# Side-chain changes in a minibinder against a bacterial universal stress protein

Target sequence: MLPVKRILVPTDFSEPAKAAFQTAVELARHFSSQLLLVHAVPPVPVPYEPMISPAPSFDITSYLQELINGSKQTLETYAREHVPPGVAATTSVSAGDPAFEILRLAQELEADLIVIATHGRGGWRRFLFGSVAEKVVREAECPVLVVHAPKSKGKDQAGQV

Starting binder sequence: MKKIKLYSKKSPDADWEFILEKDDEDDSEFEFKKPDEDDEDGVYEYEFEHNGNIIYFKIVKEE

Co-folded model of the target and the binder:
């Protein structure tokens, strides 16, 4: 029985998340694991002040459903474009606090490993973790591999304009 | 020239199997969260117990 069958890979589609995804692919090849790509749609901030100029008859339920469906299509396209042949993958989108949803999905989908990205310097105690990664590391019931992507490599040459 | 390598093994007595390596620039690397202290000798070994299985990892930071 292989020890790592299911690798959960949260993504917010950022460059650090792509680095974590690439690491997870190499792990999945080594262990013959299934990748569980997940995206948490954070809660939509709703103006709590009286609406200044509200749109009449706004249907927030339909809007949220369209937002979730769009996120599902985006994640499925991402998986189709970036998961290499020979690696099994599934996708899941949920709505809620990202750290909570990641932890819940890891338990629900029986993940054996979480691979998650953060910005900044190596060593979570020496530098700012993203608050999502920090909570996931503290509370996950399975091992968590944190991937630190350098901010400067691609952005200094291509993305700074 | 700094490199960081990741290994795993199938059992306590098995040989370490190489998984991947990265160049270690500006702490652009990977790590597991340890429950206790950092190890500064550049070799970090991990045993994770999950669902009745033990998962073995080793991270080596080379100079």
């Amino acid at each position: 029985m292989l020890p790592v069958k299911r690798i959960l890979v949260p993504t917010d589609f950022s460059e650090p998340a792509k680095a974590a995804f690439q690491t997870a692919v190499e792990l999945a090849r080594h262990f013959s694991s299934q990748l569980l790509l997940v995206h948490a749609v954070p809660p939509v901030p709703v103006p709590y002040e009286p609406m200044i100029s509200p749109a009449p008859s706004f249907d927030i339920t339909s809007y949220l459903q369209e937002l979730i469906n769009g996120s599902k299509q985006t994640l499925e396209t991402y998986a189709r474009e970036h998961v290499p042949p020979g690696v099994a993958a599934t996708t899941s989108v949920s709505a809620g606090d990202p750290a909570f949803e990641i932890l819940r999905l890891a338990q629900e989908l029986e993940a054996d490993l979480i691979v998650i990205a953060t910005h900044g310097r190596g060593g979570w105690r020496r530098f700012l973790f993203g608050s999502v990664a920090e909570k996931v590391v503290r509370e996950a019931e399975c091992p968590v591999l944190v991937v630190h992507a350098p901010k400067s490599k691609g952005k200094d040459q291509a993305g700074q304009v | 020239m700094k490199k960081i390598k990741l290994y795993s093994k199938k059992s306590p007595d098995a040989d370490w199997e190489f998984i991947l390596e990265k160049d270690d620039e500006d702490d652009s690397e990977f790590e597991f969260k340890k429950p206790d202290e950092d190890d500064e000798d550049g070799v970090y070994e991990y045993e994770f117990e999950h669902n009745g299985n033990i998962i073995y990892f080793k991270i080596v930071k080379e100079e």

The site on the universal stress protein comprises a helix face (Thr23, Glu26, Leu27, His30, Phe31), a strand (Val144 to Ala149) and nearby loops bearing Glu110, Asp112 and Pro143. The starting binder lays its third strand alongside the target strand and its second against the helix. All structures and binding outcomes here are computed predictions, not experimental measurements. Below, residues are the binder's unless assigned to the target.

## Step 1: S8Y+E31S+P35K

This combination is expected to hurt, and the starting design stays. Loop residue Ser31 keeps the glutamate's hydrogen bonds to target Val146 and His148 but loses target Gly123. Tyr8 reaches target Pro3, while Lys35 has no stable partner. Leu6, Ile55 and Phe57 all lose hydrophobic contacts, which may explain the setback.

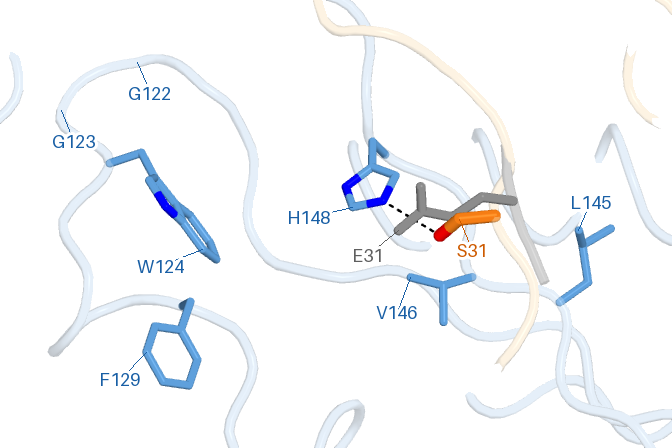
E31S near target Gly123, Val146 and His148, with the old side chain gray, the new orange and target residues blue. Dashes in these pictures mark polar contacts in a single prediction; only those that persist from model to model count as bonds in the text.

## Step 2: N51K+N53G

The pair is expected to help and is carried forward. Asn51, in a loop, only grazed target Asp112. Lys51 forms a salt bridge with it, hydrogen-bonds to the backbone of target Glu110 and rests on target Leu2. These gains plausibly outweigh the like charge of target Arg6 nearby. Gly53 makes little contact, though its contribution cannot be separated.

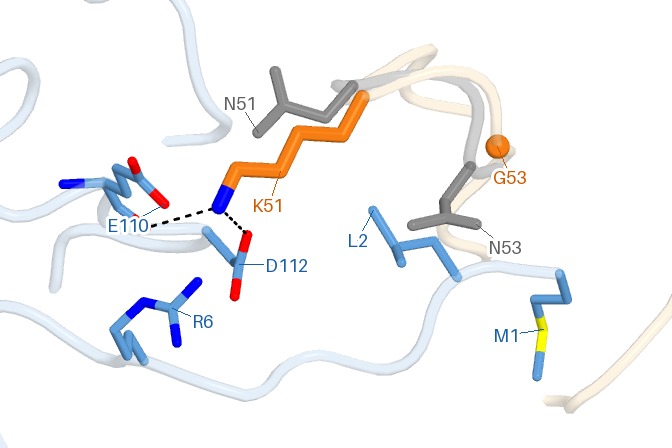
N51K+N53G near target Leu2, Arg6, Glu110 and Asp112.

## Step 3: S28I+E31A+I55L

Together these are expected to help, giving a new best design so far. The binder shifts along the target strand: Asp27 replaces Glu29 as the backbone partner of target His148. Ile28 lies against target Val147, whereas serine met Ala149. Ala31 trades the glutamate's bonds to target Val146 and His148 for a backbone bond to Val144 and packing on Val137. Leu55 still contacts target Val4 and Pro143. The new alignment may better match nonpolar surfaces.

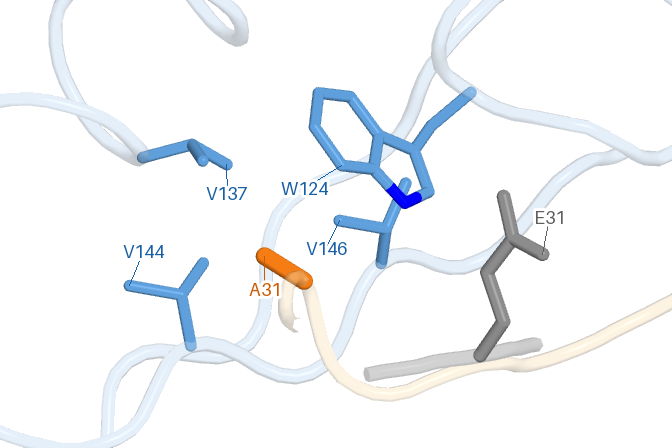
E31A near target Val137 and Val144, with the old binder superposed on the new pose.

## Step 4: D26R

Arginine here is expected to hurt and is dropped. This third-strand position moves from target Ala149 to Pro150 without finding a charged partner, and His50 loses target Pro143. Lys22 gains a salt bridge to target Glu26, apparently too little to compensate.

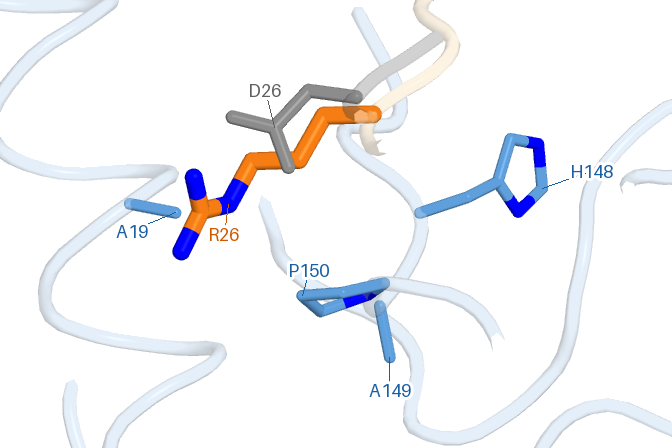
D26R near target Ala149 and Pro150.

## Step 5: I19Y+L20F+E29N

These changes are expected to hurt badly and are discarded. The variant cannot be placed reliably on the target. Previously, Ile19 and Leu20 covered the target helix, and Glu29 hydrogen-bonded to target Trp124, Val146 and His148. Disturbing both patches at once may be too much.

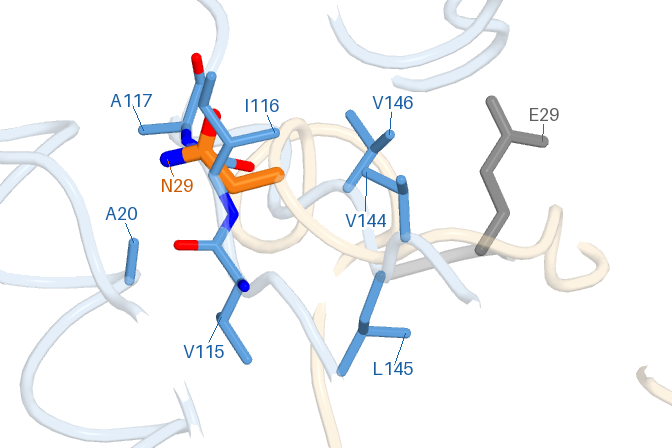
E29N near target Val144, Leu145 and Val146, with the variant superposed on the earlier pose.

## Step 6: I28L

Little difference is expected, so Ile28 stays. Both isomers contact target Val147, suggesting that this strand position tolerates either branching pattern.

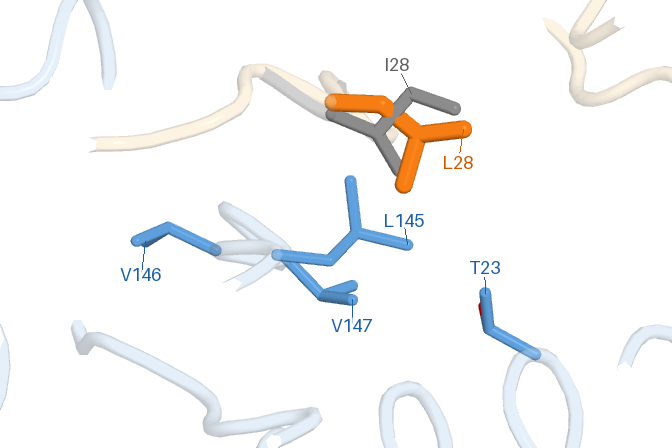
I28L near target Val147.

## Step 7: I19L

This swap is expected to hurt, and isoleucine is retained. Leucine meets the same target helix residues, Leu27, His30 and Phe31, but Ser8 loses its hydrogen bond to target His30. Isoleucine's beta-branched shape may better suit the second strand, though the contacts leave the cause uncertain.

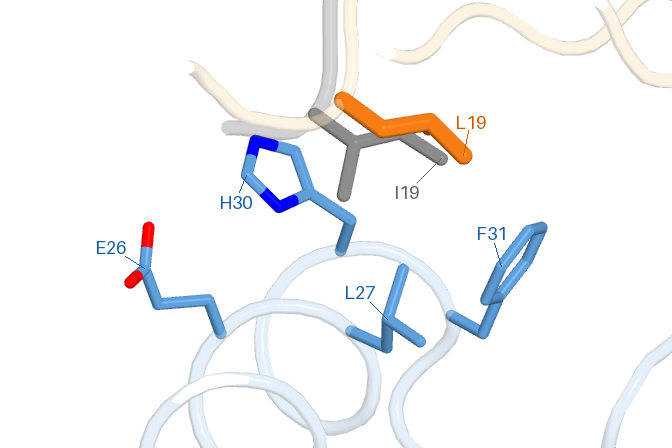
I19L near target Leu27, His30 and Phe31.

## Step 8: L20A+Y56F+F57L

The trio is expected to hurt substantially and is rejected. Ala20 keeps target Glu26 but loses Thr23. On the fifth strand, Leu57 lacks phenylalanine's contact with target Phe31, and Phe56 loses a marginal one with target Met1. The binder shifts and Ile28 leaves target Val147. Shrinking two side chains that face the helix probably loosens the fit.

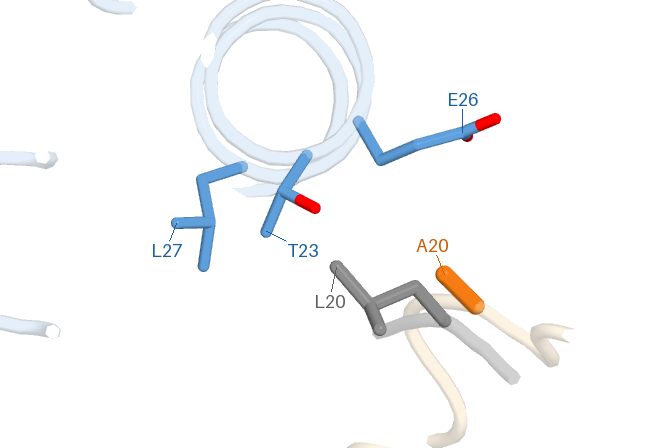
L20A near target Thr23, Glu26 and Leu27.

## Step 9: F48W+K51F+Y56F

This set is expected to hurt, leaving the best design so far unchanged. Phe51 touches target Asp112 but cannot reproduce lysine's salt bridge or hydrogen bond, a likely cost. Trp48, on the fourth strand, meets target Pro143 just as phenylalanine did, and Phe56 has no lasting contact.

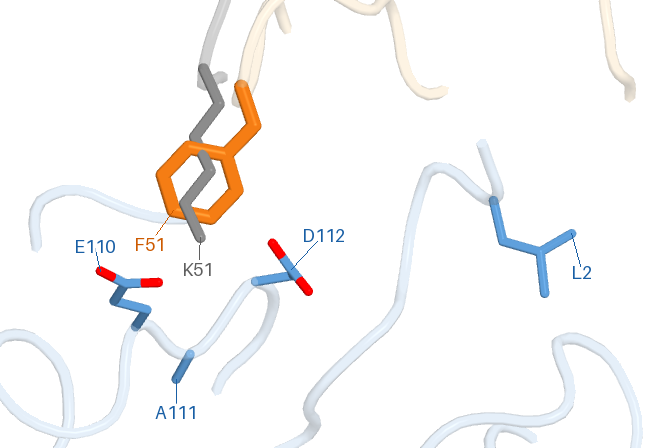
K51F near target Glu110 and Asp112.

## Step 10: E17Q

The change is expected to be about neutral and is not adopted. Either side chain merely brushes target His30, so charge at this second-strand position seems unimportant.

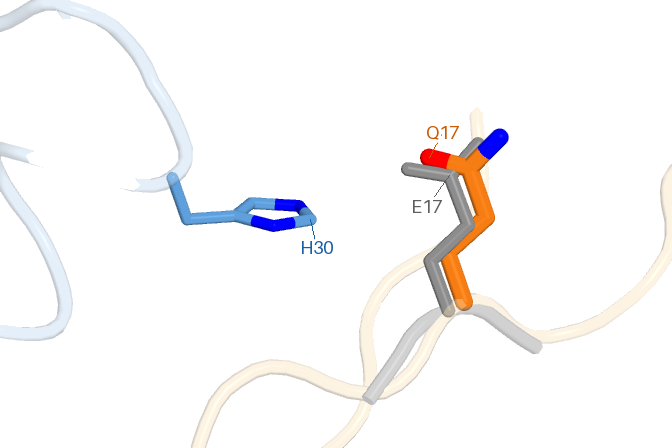
E17Q near target His30.

## Step 11: A31V+K51R

Both together are expected to hurt, and neither is kept. Val31 adds target Phe127 and Val146 but loses the backbone bond to Val144. Arg51 forms salt bridges with target Glu110 and Asp112 while giving up Leu2. Extra bulk at position 31 may disturb strand pairing, though either change could be responsible.

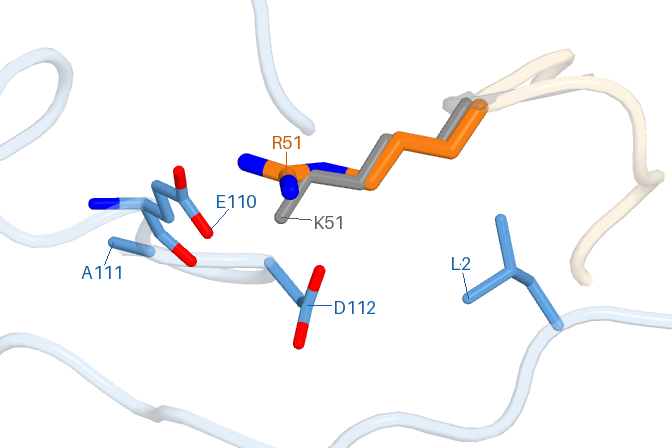
K51R near target Leu2, Glu110 and Asp112.

## Step 12: F57Y

Adding this hydroxyl is expected to hurt, so Phe57 remains. Phenylalanine rests against target Phe31, whereas tyrosine only skims Phe31 and Val4. Leu55 also loses target Val4, and Ser8 its hydrogen bond to target His30. A polar group probably fits poorly in this hydrophobic patch.

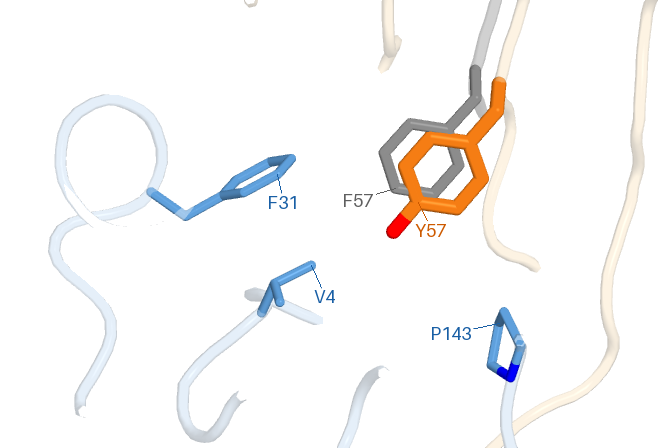
F57Y near target Val4 and Phe31.

## Step 13: L20E+D27M

The pair is expected to hurt and is set aside. Glu20 gains a hydrogen bond to target Thr23 but puts a negative charge beside target Glu26. Met27 keeps the backbone bond to target His148 while its packing moves to Pro150. The pose shifts, pulling Ile19 from target Phe31 and Ile28 from target Val147, which may outweigh the gains.

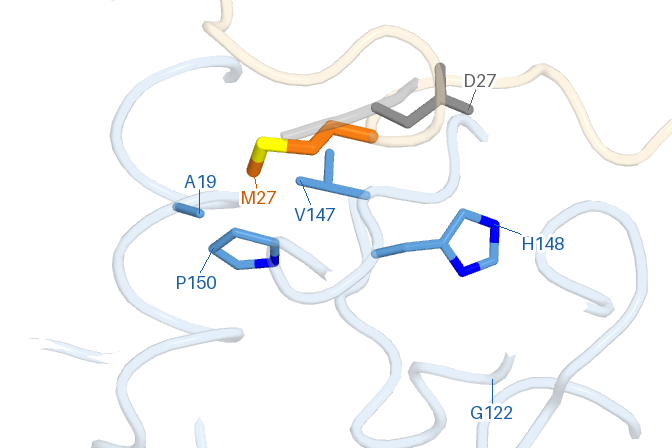
D27M near target His148 and Pro150.

## Step 14: K10Y+E25P+F48I

These are expected to hurt severely, and none is retained. In the loops, Tyr10 meets target Leu2 where lysine met Met1, and Pro25 loses the glutamate's faint contacts. Ile48 still touches target Pro143. The binder moves, and Leu6, Asp27 and Lys51 lose packing. Proline may constrain the loop entering the third strand, but its effect is not isolated.

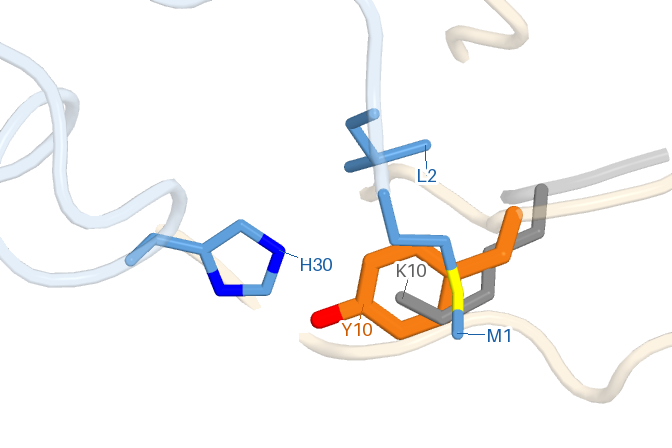
K10Y near target Met1 and Leu2.

## Step 15: E25D+E29F

This combination is expected to hurt and goes no further. Phe29 preserves the backbone bond to target Val146 but loses the glutamate's hydrogen bonds to target Trp124 and His148. Asp25 gains firmer contact with target Pro150. The lost polar bonds are the likelier cause.

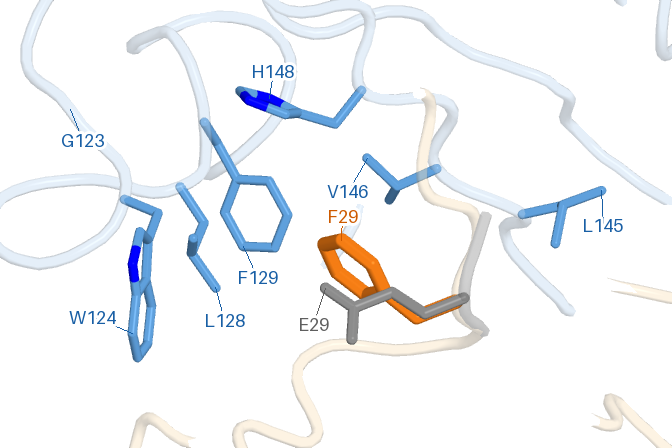
E29F near target Trp124, Val146 and His148.

## Step 16: E21V+A31M+K51A

Jointly these are expected to hurt, so the best design so far stands. Met31 reaches more of the target, including Trp124 and Phe127, but like valine loses the backbone bond to Val144. Ala51 forfeits all of lysine's contacts, and position 21 has no stable contact either way. Added packing seems not to repay the lost polar interactions.

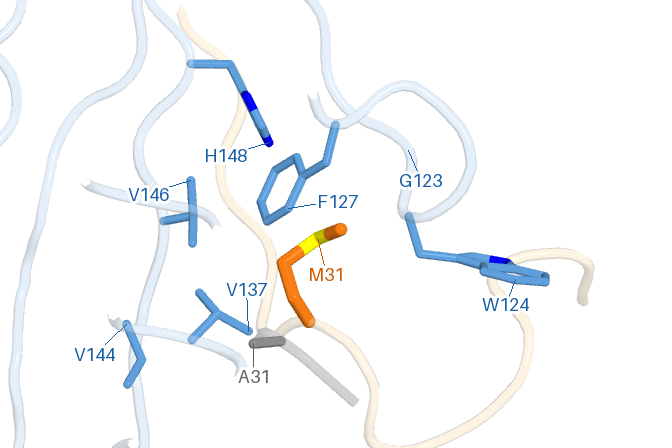
A31M near target Trp124, Phe127, Val137 and Val144.

## Step 17: E25L

Leucine is expected to help and is carried forward. Glu25 hovered at the edge of target His148 and Pro150, whereas Leu25 settles on target Val147. Asp26 gains a backbone bond to target His148, and Lys22 trades a hydrogen bond to target Thr23 for a salt bridge to Glu26. A nonpolar anchor probably secures this loop.

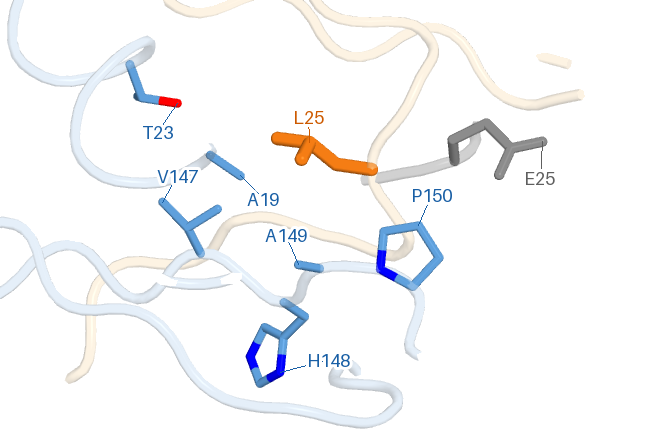
E25L near target Val147, His148 and Pro150.

## Step 18: L25E+D39T

These changes are expected to hurt and are not kept. Restoring glutamate removes the contact with target Val147, the pose shifts, and the bonds just gained by Asp26 and Lys22 disappear. Loop position 39 has no stable contact before or after, so position 25 is the likely cause.

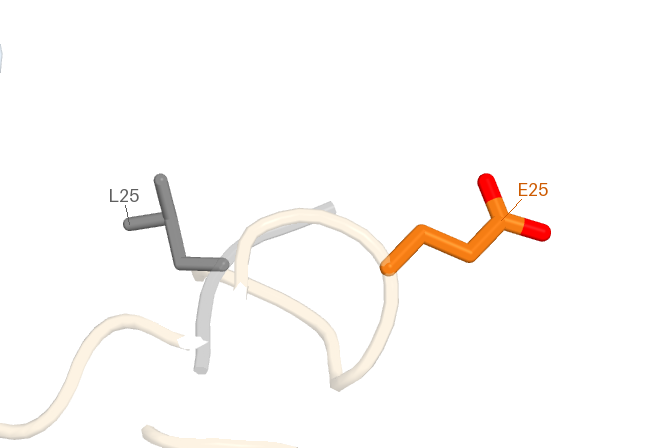
L25E, with the old binder superposed on the new pose and no target residue close enough to draw.

## The resulting design

The best design overall comes from step 17 and carries E25L+S28I+E31A+N51K+N53G+I55L. It is predicted to bind far better than the start, with a confidently modelled interface.

Final binder sequence: MKKIKLYSKKSPDADWEFILEKDDLDDIEFAFKKPDEDDEDGVYEYEFEHKGGILYFKIVKEE

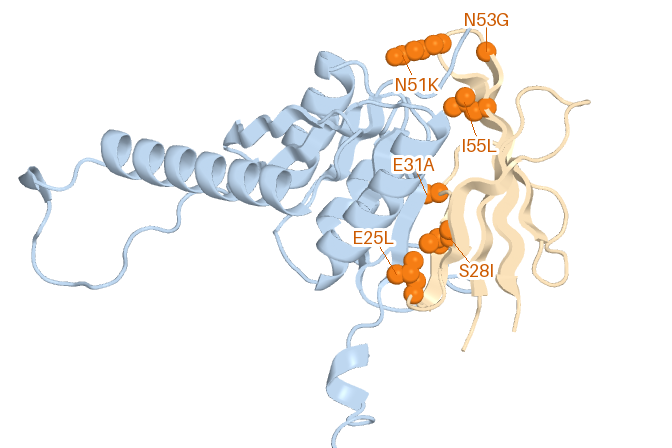
The final complex, with the target pale blue, the binder pale orange and side chains differing from the start as orange spheres.

## What this target wants from a binder

The predictions favor a strand paired with target Val144, Val146 and His148. Along it, they favor leucine at position 25 and isoleucine or leucine at 28 to cover target Val147, glutamate at 29 to bond with target His148, and a small alanine at 31.

On the target helix, the preferred side chains are hydrophobic Ile19, Leu20 and Phe57, with Lys22 opposite target Glu26. At the loops, Lys51 complements target Asp112, while Phe48 and Leu55 cover target Pro143 and Val4.

The predictions disfavor leucine at 19, glutamate at 25, arginine at 26 and tyrosine at 57. Larger residues at 31, and replacements for Leu20, Glu29 or Lys51, also look unfavorable, although that evidence comes only from combined changes.